# A minibinder at the strands and helices of ribulose-phosphate 3-epimerase

A histidine on a β-strand, with acidic side chains close by, marks this site on ribulose-phosphate 3-epimerase from Lachnospiraceae. An 88-residue minibinder pairs its own strands with the target's and rests its helices on the surrounding surface. Every structure and binding effect here comes from a prediction model and is, presumably, a reasonable guess, but none is a measurement.

Target sequence: NGIKMLHVDILDGHFSPSMPLGLDTVRQLRAKTDLFFDCHVMVTEQDFFVDELLDIGVDQIVFHGETQPHIDGMINRIHAKGVKAGVALKPSTPLTEVEYVLEKCDTVLLMLINPGYAFVKGEKQVTYVDRKIRELRKMINDRGLDTKIEVDGRISPLNIETYGKEDVDIFVTGSTCIDRNNMEESLKKLNELRASVIG

Starting binder: MSELEKLTINELRRRIEEVAAALEPFELDPNIGKVKETKDGEVNLAISLKDGPDDESEFTPEQREERARLRAALVDLIVALINAAPEQ

Predicted starting complex, target first:
């Protein structure tokens, strides 16, 4: 099996009147591959970044519900361009945030750590992740929906083993830190994880 | 000739991590995510891209050129990795 999806986290850094550097990289990549682009937008200016990603031609946009006053409208806007739409929730945001729009969501993304803290030493997954994941799966199943569950934030092999068969559809894994003395070992561990889960 | 086409997947991943680490002072931790699985066993690649540098006015012209060179290298390496994976 080959690589089928590129997950892109777009993080808000600063005010900028120019094309943000992350968006330029996404545009360069889009020009060179037809891979499925799943874009997680963690920014204060959602409308600007969503519009730019739609112009670039990405395949899914996942925006945070907590900072979007018009969640239903944003889903409609993304869908109007033929793009998949998802809603991301910070760890403590209750699932009721998506209660009425769940059937319109292609994906709900649950952050397992607080957003933007992935590179903060000592930040850990919140203690209630298991409960939240299972509650969301139940909501989706009880309503007969095809909505995918995506999780992000310090994903561990235990997380994949625990949730990968029945609860979570998409795990976003990332290297939070690779020091040069352990680079080969870190890559080996990631390759071994891929092999064990795939097959 | 493209030297990137001759590299194994593991060599490409190593080079991506090296370029991403070199970009860290310029892009504030541009993570290249590693494994993304679905229930269907699909293999995926994840990257993290920070919007904008801290303040480009603090970079010398040489630093700006190096950042641009590293970003272009990163894009080429990611594309090579995508192309090295077998299609289904």
């Amino acid at each position: 099996n080959g690589i089928k999806m590129l997950h892109v986290d777009i993080l808000d850094g600063h005010f900028s009147p120019s094309m943000p550097l992350g968006l330029d990289t996404v545009r360069q990549l889009r020009a060179k591959t037809d891979l499925f682009f799943d874009c997680h937008v963690m920014v204060t200016e959602q409308d600007f970044f969503v519009d730019e990603l739609l112009d670039i031609g990405v395949d899914q946009i996942v925006f945070h519900g907590e900072t979007q006053p018009h969640i239903d409208g944003m889903i409609n806007r993304i869908h109007a361009k033929g793009v998949k739409a998802g809603v991301a929730l910070k760890p403590s945001t209750p699932l009721t945030e998506v209660e009425y729009v769940l059937e319109k969501c292609d994906t709900v993304l649950l952050m397992l750590i607080n957003p933007g803290y992935a590179f903060v030493k000592g930040e850990k997954q919140v203690t209630y992740v298991d409960r939240k994941i299972r509650e969301l799966r139940k909501m989706i199943n009880d309503r007969g929906l095809d909505t995918k569950i995506e999780v992000d934030g310090r994903i561990s092999p235990l997380n994949i083993e625990t949730y990968g068969k029945e609860d979570v559809d998409i795990f976003v894994t990332g290297s939070t830190c690779i020091d040069r003395n352990n680079m080969e070992e870190s890559l080996k561990k990631l390759n071994e994880l891929r092999a064990s889960v795939i097959g | 000739m493209s030297e990137l086409e001759k590299l194994t997947i593991n060599e490409l991943r190593r080079r991506i991590e090296e370029v991403a680490a070199a970009l860290e002072p310029f892009e504030l931790d541009p993570n290249i995510g590693k494994v993304k699985e679905t229930k269907d066993g699909e293999v995926n690649l994840a990257i993290s891209l920070k919007d904008g540098p801290d303040d480009e006015s603090e970079f010398t012209p040489e630093q700006r050129e190096e950042r641009a060179r590293l970003r272009a290298a990163l894009v080429d390496l990611i594309v090579a990795l995508i192309n090295a994976a077998p299609e289904q």

The histidine is target His7, and binder Lys36 hydrogen-bonds to it while forming salt bridges with target Asp38 and Glu150. Each step makes substitutions in the reference, the best binder so far, and is judged against it. Substitutions carry forward only when the variant becomes the reference.

## Strand 2, helix 2 and the binder's loops

Step 1 combines Glu37→Leu in strand 2 with Leu81→Met in helix 2. Glu37 pairs its backbone with target Phe171, and Leu81 only grazes target Ile3. Predicted affinity rises, and the variant becomes the reference. Leu37 keeps the backbone bond and adds packing against target Ile160 and Arg194, while Met81 meets target Met183. The pose shifts, bringing binder Arg13 and Glu17 to target Arg180. Extra nonpolar contact probably helps, though neither substitution can be credited alone.

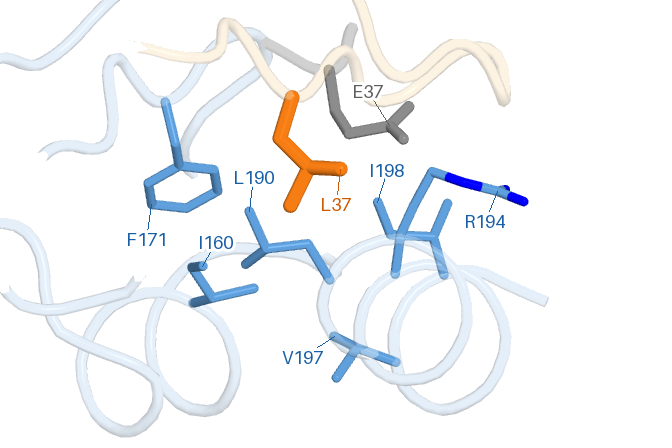
Glu37→Leu, with the old side chain in gray, the new one in orange, and target residues including Ile160, Phe171 and Arg194 in blue. Here and below, any dashes link polar atoms that lie close in one sampled model; the description keeps to bonds found in a majority of the models.

Step 2 makes Asp54→Lys at a loop position with no lasting hold on the target. The change is predicted to be tolerated, without benefit, so the reference stands. Lys54 just brushes target Met19 and Pro20, perhaps too lightly for the charge reversal to matter.

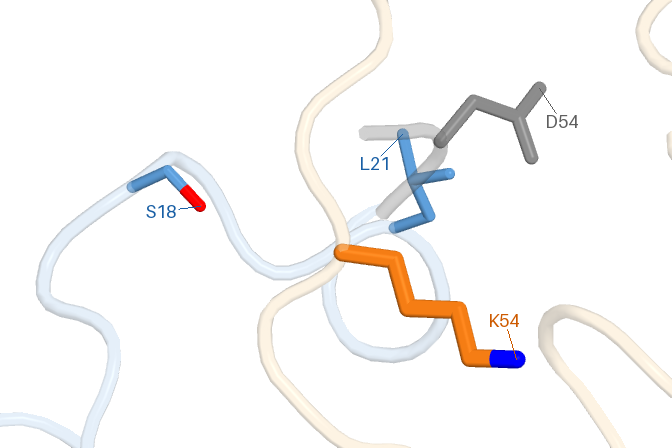
Asp54→Lys near target Ser18 and Leu21, with the old binder laid onto the new pose.

Step 3, Ile32→Leu, alters another loop residue that lacks a steady partner. Computed binding stays about level, and Ile32 is kept. Leu32 makes only glancing contact with target Met183, so exchanging these similar side chains seems to change little.

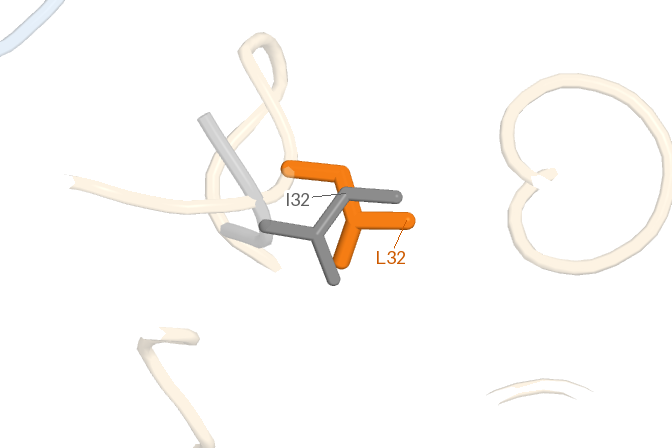
Ile32→Leu, with no target residue close enough to be drawn.

Step 4 is Gly33→Asn, where the glycine lies at the edge of contact with target Thr173, Ile178 and Met183. The variant is about equal by the score and is set aside. Asn33 adds target Arg180 to those faint contacts but forms no hydrogen bond, which may be why it gains nothing.

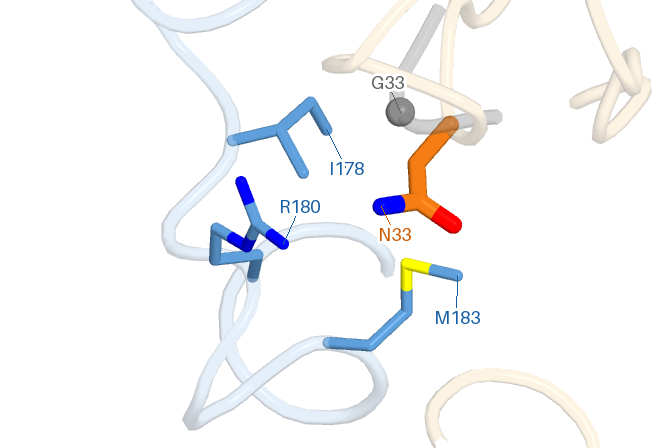
Gly33→Asn beside target Ile178, Arg180 and Met183.

## Helix 2 and the paired strands

Step 5 introduces Arg71→Gln in helix 2, where the arginine skims target Asp24, Thr25 and Gln28. Computed binding goes up, and Gln71 joins the reference. It hydrogen-bonds to target Asp24 and Thr25 and to the backbone of target Leu21. The shorter amide, both a donor and an acceptor, apparently fits this end of the target helix better than a long positive side chain. Elsewhere, binder Asn10 gains bonds to target Asn182 and Glu184, which may contribute.

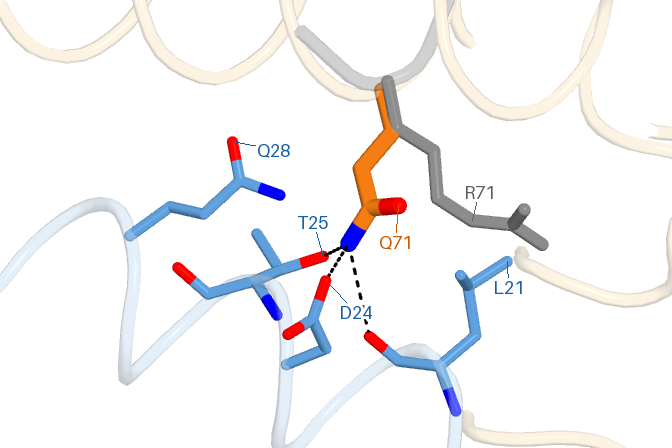
Arg71→Gln among target Leu21, Asp24, Thr25 and Gln28.

Step 6 pairs Leu49→Gln in strand 3 with Ala85→Gly in the tail. Leu49 lies against target Val8 and Thr25, its backbone bonded to target Asp9 and Leu11, and Ala85 rests on target Ile3. The variant is far inferior by the score and is dropped. Gln49 hydrogen-bonds to target Thr25 but loses the Val8 packing and the Leu11 backbone bond, while Gly85 scarcely reaches Ile3. A polar group in a largely nonpolar seam is a plausible cause, but the two substitutions are not separated.

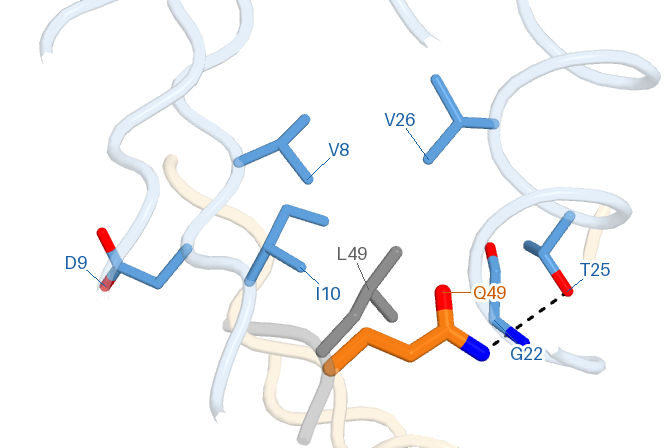
Leu49→Gln with target Val8, Asp9, Gly22 and Thr25.

Step 7 makes Val79→Gln in helix 2, where the valine leans on target Lys32. Predicted affinity falls, so Val79 stays. Gln79 is only loosely in touch with target Lys32 and Thr33, and farther off, binder Asp51 and Pro53 lose contacts with target Gly13 and His14. A compact nonpolar group probably suits the lysine's hydrocarbon stem better than a flexible amide does.

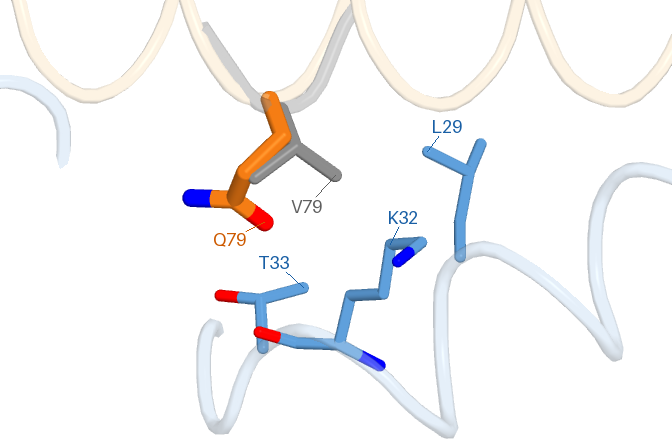
Val79→Gln facing target Leu29, Lys32 and Thr33.

Step 8, Leu37→Pro, replaces the strand 2 residue that contacts target Ile160 and Arg194 and pairs with target Phe171. It is predicted to be damaging and is not retained. Pro37 has no stable contact, the pose moves, and binder Ile9 and Asn10 lose interactions too. Proline lacks a backbone NH and fits poorly in a strand, which likely explains why it breaks a pairing that both glutamate and leucine support.

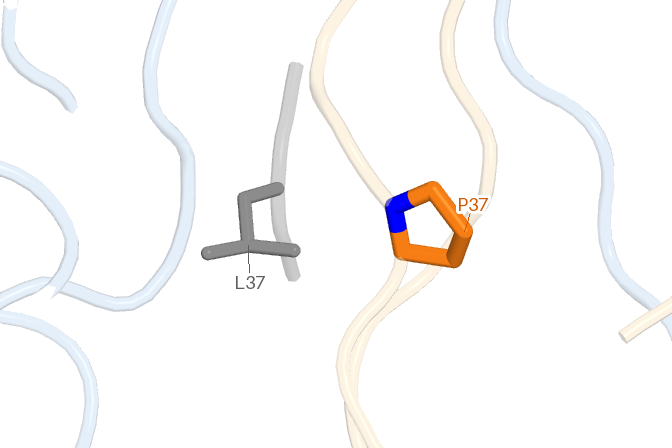
Leu37→Pro, with the old binder laid onto the new pose and no target residue near enough to draw.

Step 9 brings Leu45→Ser to strand 3. The leucine sits against target Ile3 and Leu6 and shares a backbone hydrogen bond with target His7. Computed binding goes down, leaving the reference unchanged. Ser45 preserves that bond but loses the packing, and binder Ile47 comes away from target Val8. Backbone pairing alone appears to be worth less than pairing with a nonpolar side chain alongside.

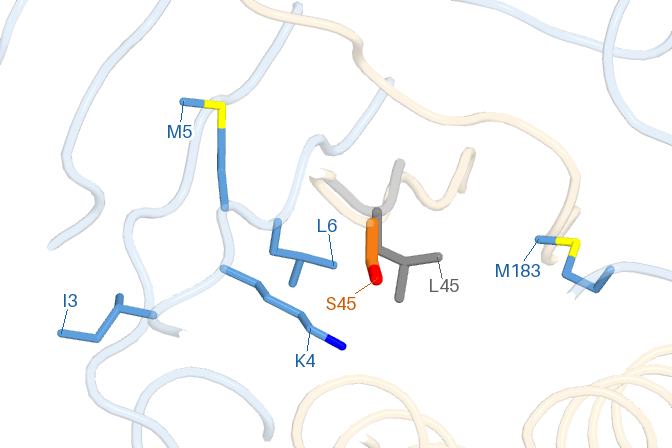
Leu45→Ser next to target Ile3, Met5 and Leu6.

## The tail and the loop after strand 3

Step 10 is Glu87→Leu, near the binder's C-terminus, where the glutamate touches target Asn1 and bonds to its backbone. Predicted affinity is essentially unchanged, and Glu87 remains. Leu87 settles on target Leu187 instead, apparently trading one peripheral contact for another of similar value.

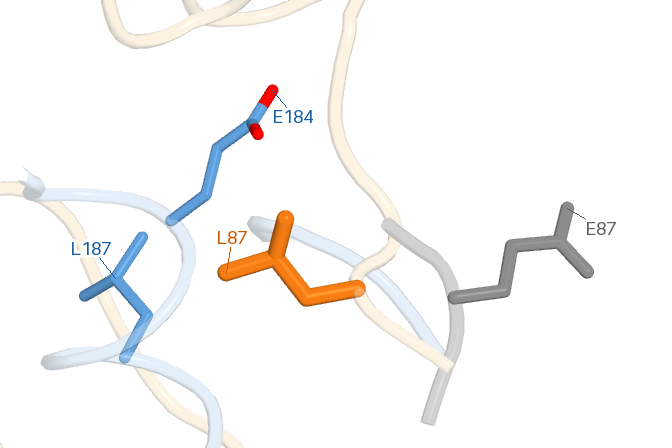
Glu87→Leu near target Glu184 and Leu187, with the old binder laid onto the new pose.

Step 11 applies Asp54→Lys to the present reference, in which Asp54 hydrogen-bonds to target Ser18. The substitution is predicted to be advantageous and is carried forward. Lys54 makes a backbone hydrogen bond with target His14, while binder Leu37 gains target Leu190 and binder Gln88 gains target Gly2. Since the same substitution is neutral in step 2, before Gln71 is present, its value probably depends on how the rest of the binder sits more than on the charge itself.

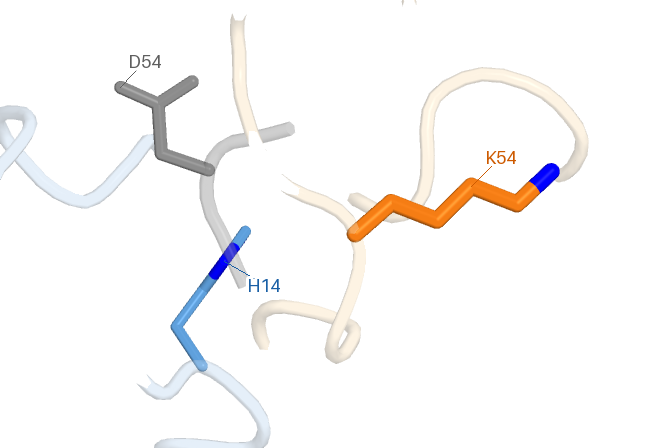
Asp54→Lys beside target His14, with the old binder laid onto the new pose.

## Strand 3, helix 2 and the flanking loops

Step 12 makes Leu49→Arg. Here the leucine nestles among target Val8, Gly22 and Thr25 and pairs with target Asp9 and Leu11. Predicted affinity falls steeply, and the variant is discarded. The binder can no longer be placed reliably, so no new contacts can be read. Together with the glutamine in step 6, this suggests that the space accepts a nonpolar side chain much more readily than a polar or charged one.

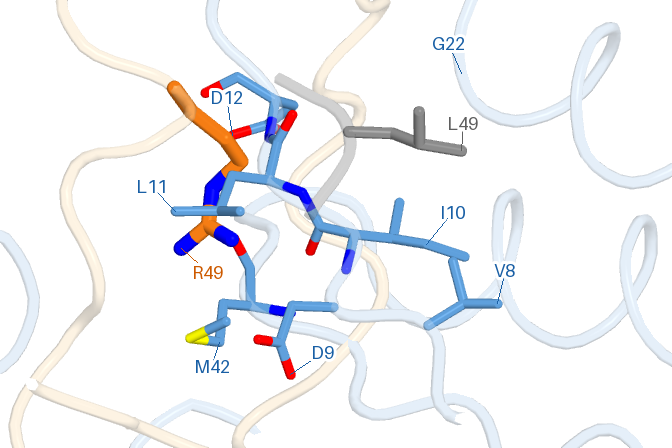
Leu49→Arg near target Val8, Asp9, Leu11 and Gly22, with the variant laid onto the earlier design's pose.

Step 13 joins Val43→Ser in strand 3 with Val75→Asp in helix 2. Val43 contacts target Asn191, and Val75 fits against target Gln28, Leu29 and Lys32. Computed binding goes down sharply, and both valines stay. The modelled pose is too uncertain to interpret. Burying a carboxylate near target Leu29 could be costly, as could losing nonpolar surface at binder position 43, but their shares are unknown.

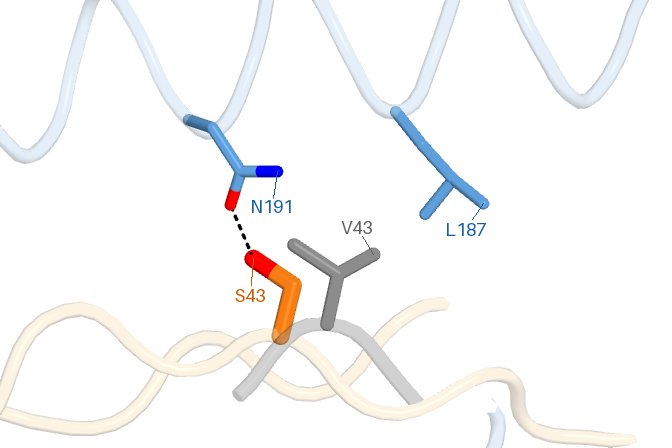
Val43→Ser with target Leu187 and Asn191.

Step 14, Glu42→Gly, changes the loop leading into strand 3, where the glutamate lies along target Lys4. This variant is superior by the score and takes over as the reference. Gly42 is only faintly in contact with target Asn191 and Arg194. Binder Lys39 no longer sits near the like charge of target Arg137, although binder Gly41 and Leu45 lose contacts. A more flexible loop may relieve repulsion or strain, but the contacts do not settle this.

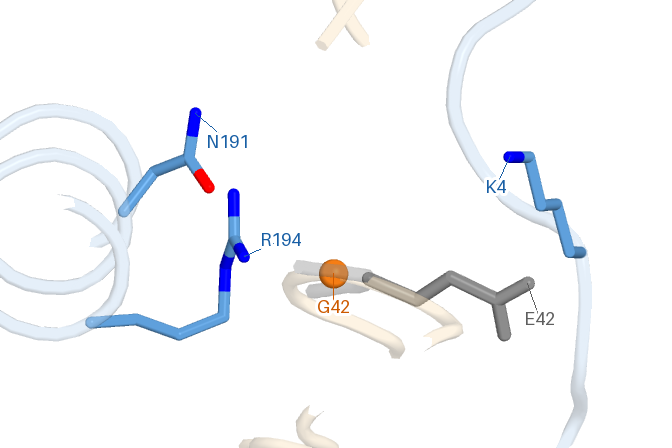
Glu42→Gly near target Lys4, Asn191 and Arg194.

Step 15 makes Glu27→Gly at a loop residue that grazes target Leu21. Predicted affinity rises, and Gly27 enters the reference. The glycine has the same marginal contact, so the interface contacts offer no explanation.

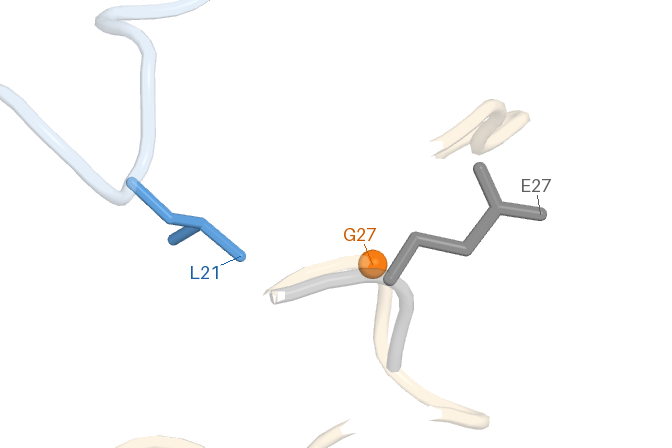
Glu27→Gly beside target Leu21.

## The strands and helix 1

Step 16 is Val35→Asn in strand 2. The valine bonds through its backbone to target Thr173 and tucks its side chain among target Ile178, Leu187 and Leu190. The result is inferior by the score, so Val35 is retained. Asn35 keeps the backbone bonds but, of that nonpolar cluster, holds only Leu187. Its amide is probably a poor match for such hydrocarbon surroundings.

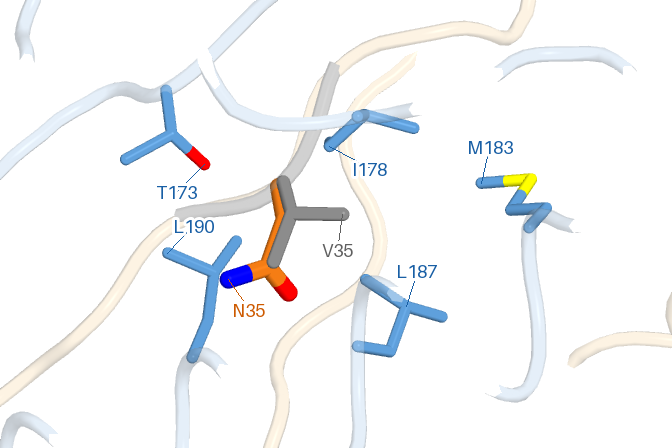
Val35→Asn among target Thr173, Ile178, Leu187 and Leu190.

Step 17 combines Asn10→Tyr in helix 1 with Asn44→Val in strand 3. Asn10 hydrogen-bonds to target Asn182 and the backbone of target Met183 and Glu184, while Asn44 bonds to the backbone of target Lys4 and Met5. The pair is predicted to be severely damaging and is not adopted. Tyr10 rests on target Asn181 and Val44 on target Met5 and Leu6, with all those hydrogen bonds gone. Packing seemingly fails to replace them, though either substitution could dominate the loss.

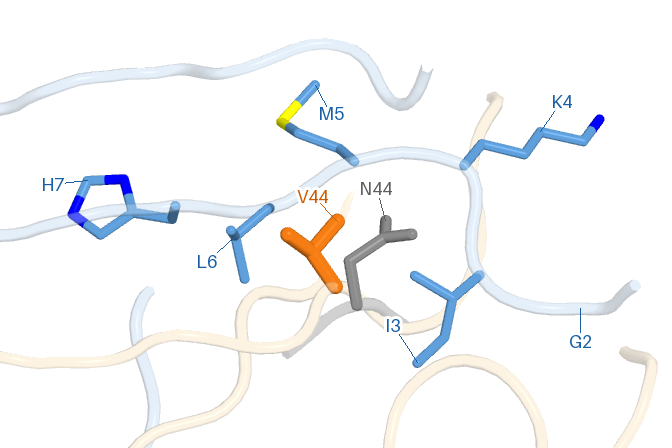
Asn44→Val alongside target Lys4, Met5 and Leu6.

## The interface as a whole

The best design is the reference from step 15, carrying Glu27→Gly, Glu37→Leu, Glu42→Gly, Asp54→Lys, Arg71→Gln and Leu81→Met. It is far superior to the start by the score, and its interface is predicted with confidence.

Final binder: MSELEKLTINELRRRIEEVAAALEPFGLDPNIGKVKLTKDGGVNLAISLKDGPKDESEFTPEQREERARLQAALVDLIVAMINAAPEQ

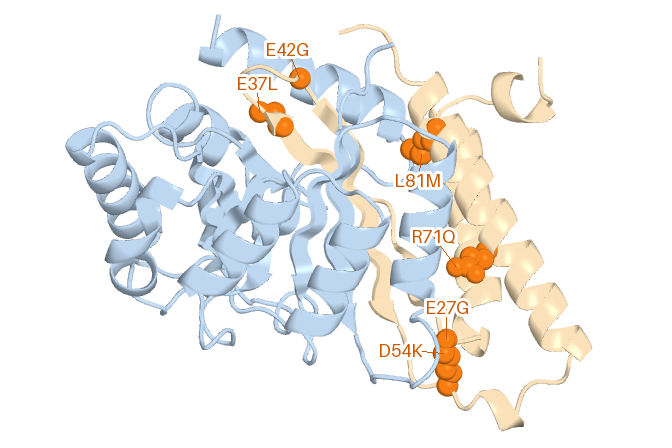
The whole final complex, with the target in pale blue, the binder in pale orange and the side chains that differ from the start as orange spheres.

The predictions favor a binder that pairs strand 2 with target Phe171 and Thr173, and strand 3 with target His7, Asp9 and Leu11. Those strands do best with nonpolar side chains at binder positions 35, 37, 45 and especially 49, although Leu45 shows only its backbone bond in the final model. On helix 2, valine is favored at position 79 and, with less direct evidence, at 75.

Polar groups are favored where they find specific partners. Binder Gln71 is the clearest case, while Asn10 and Asn44 are supported only as a pair. Binder Lys34 and Lys36 meet the acidic residues around target His7, but no step tests them. In the loops, the predictions prefer glycine at binder positions 27 and 42 and, depending on context, lysine at 54. They argue against proline in the paired part of strand 2, against removing both asparagines' hydrogen bonds, and against polar or charged side chains at the nonpolar contacts, most clearly arginine at binder position 49.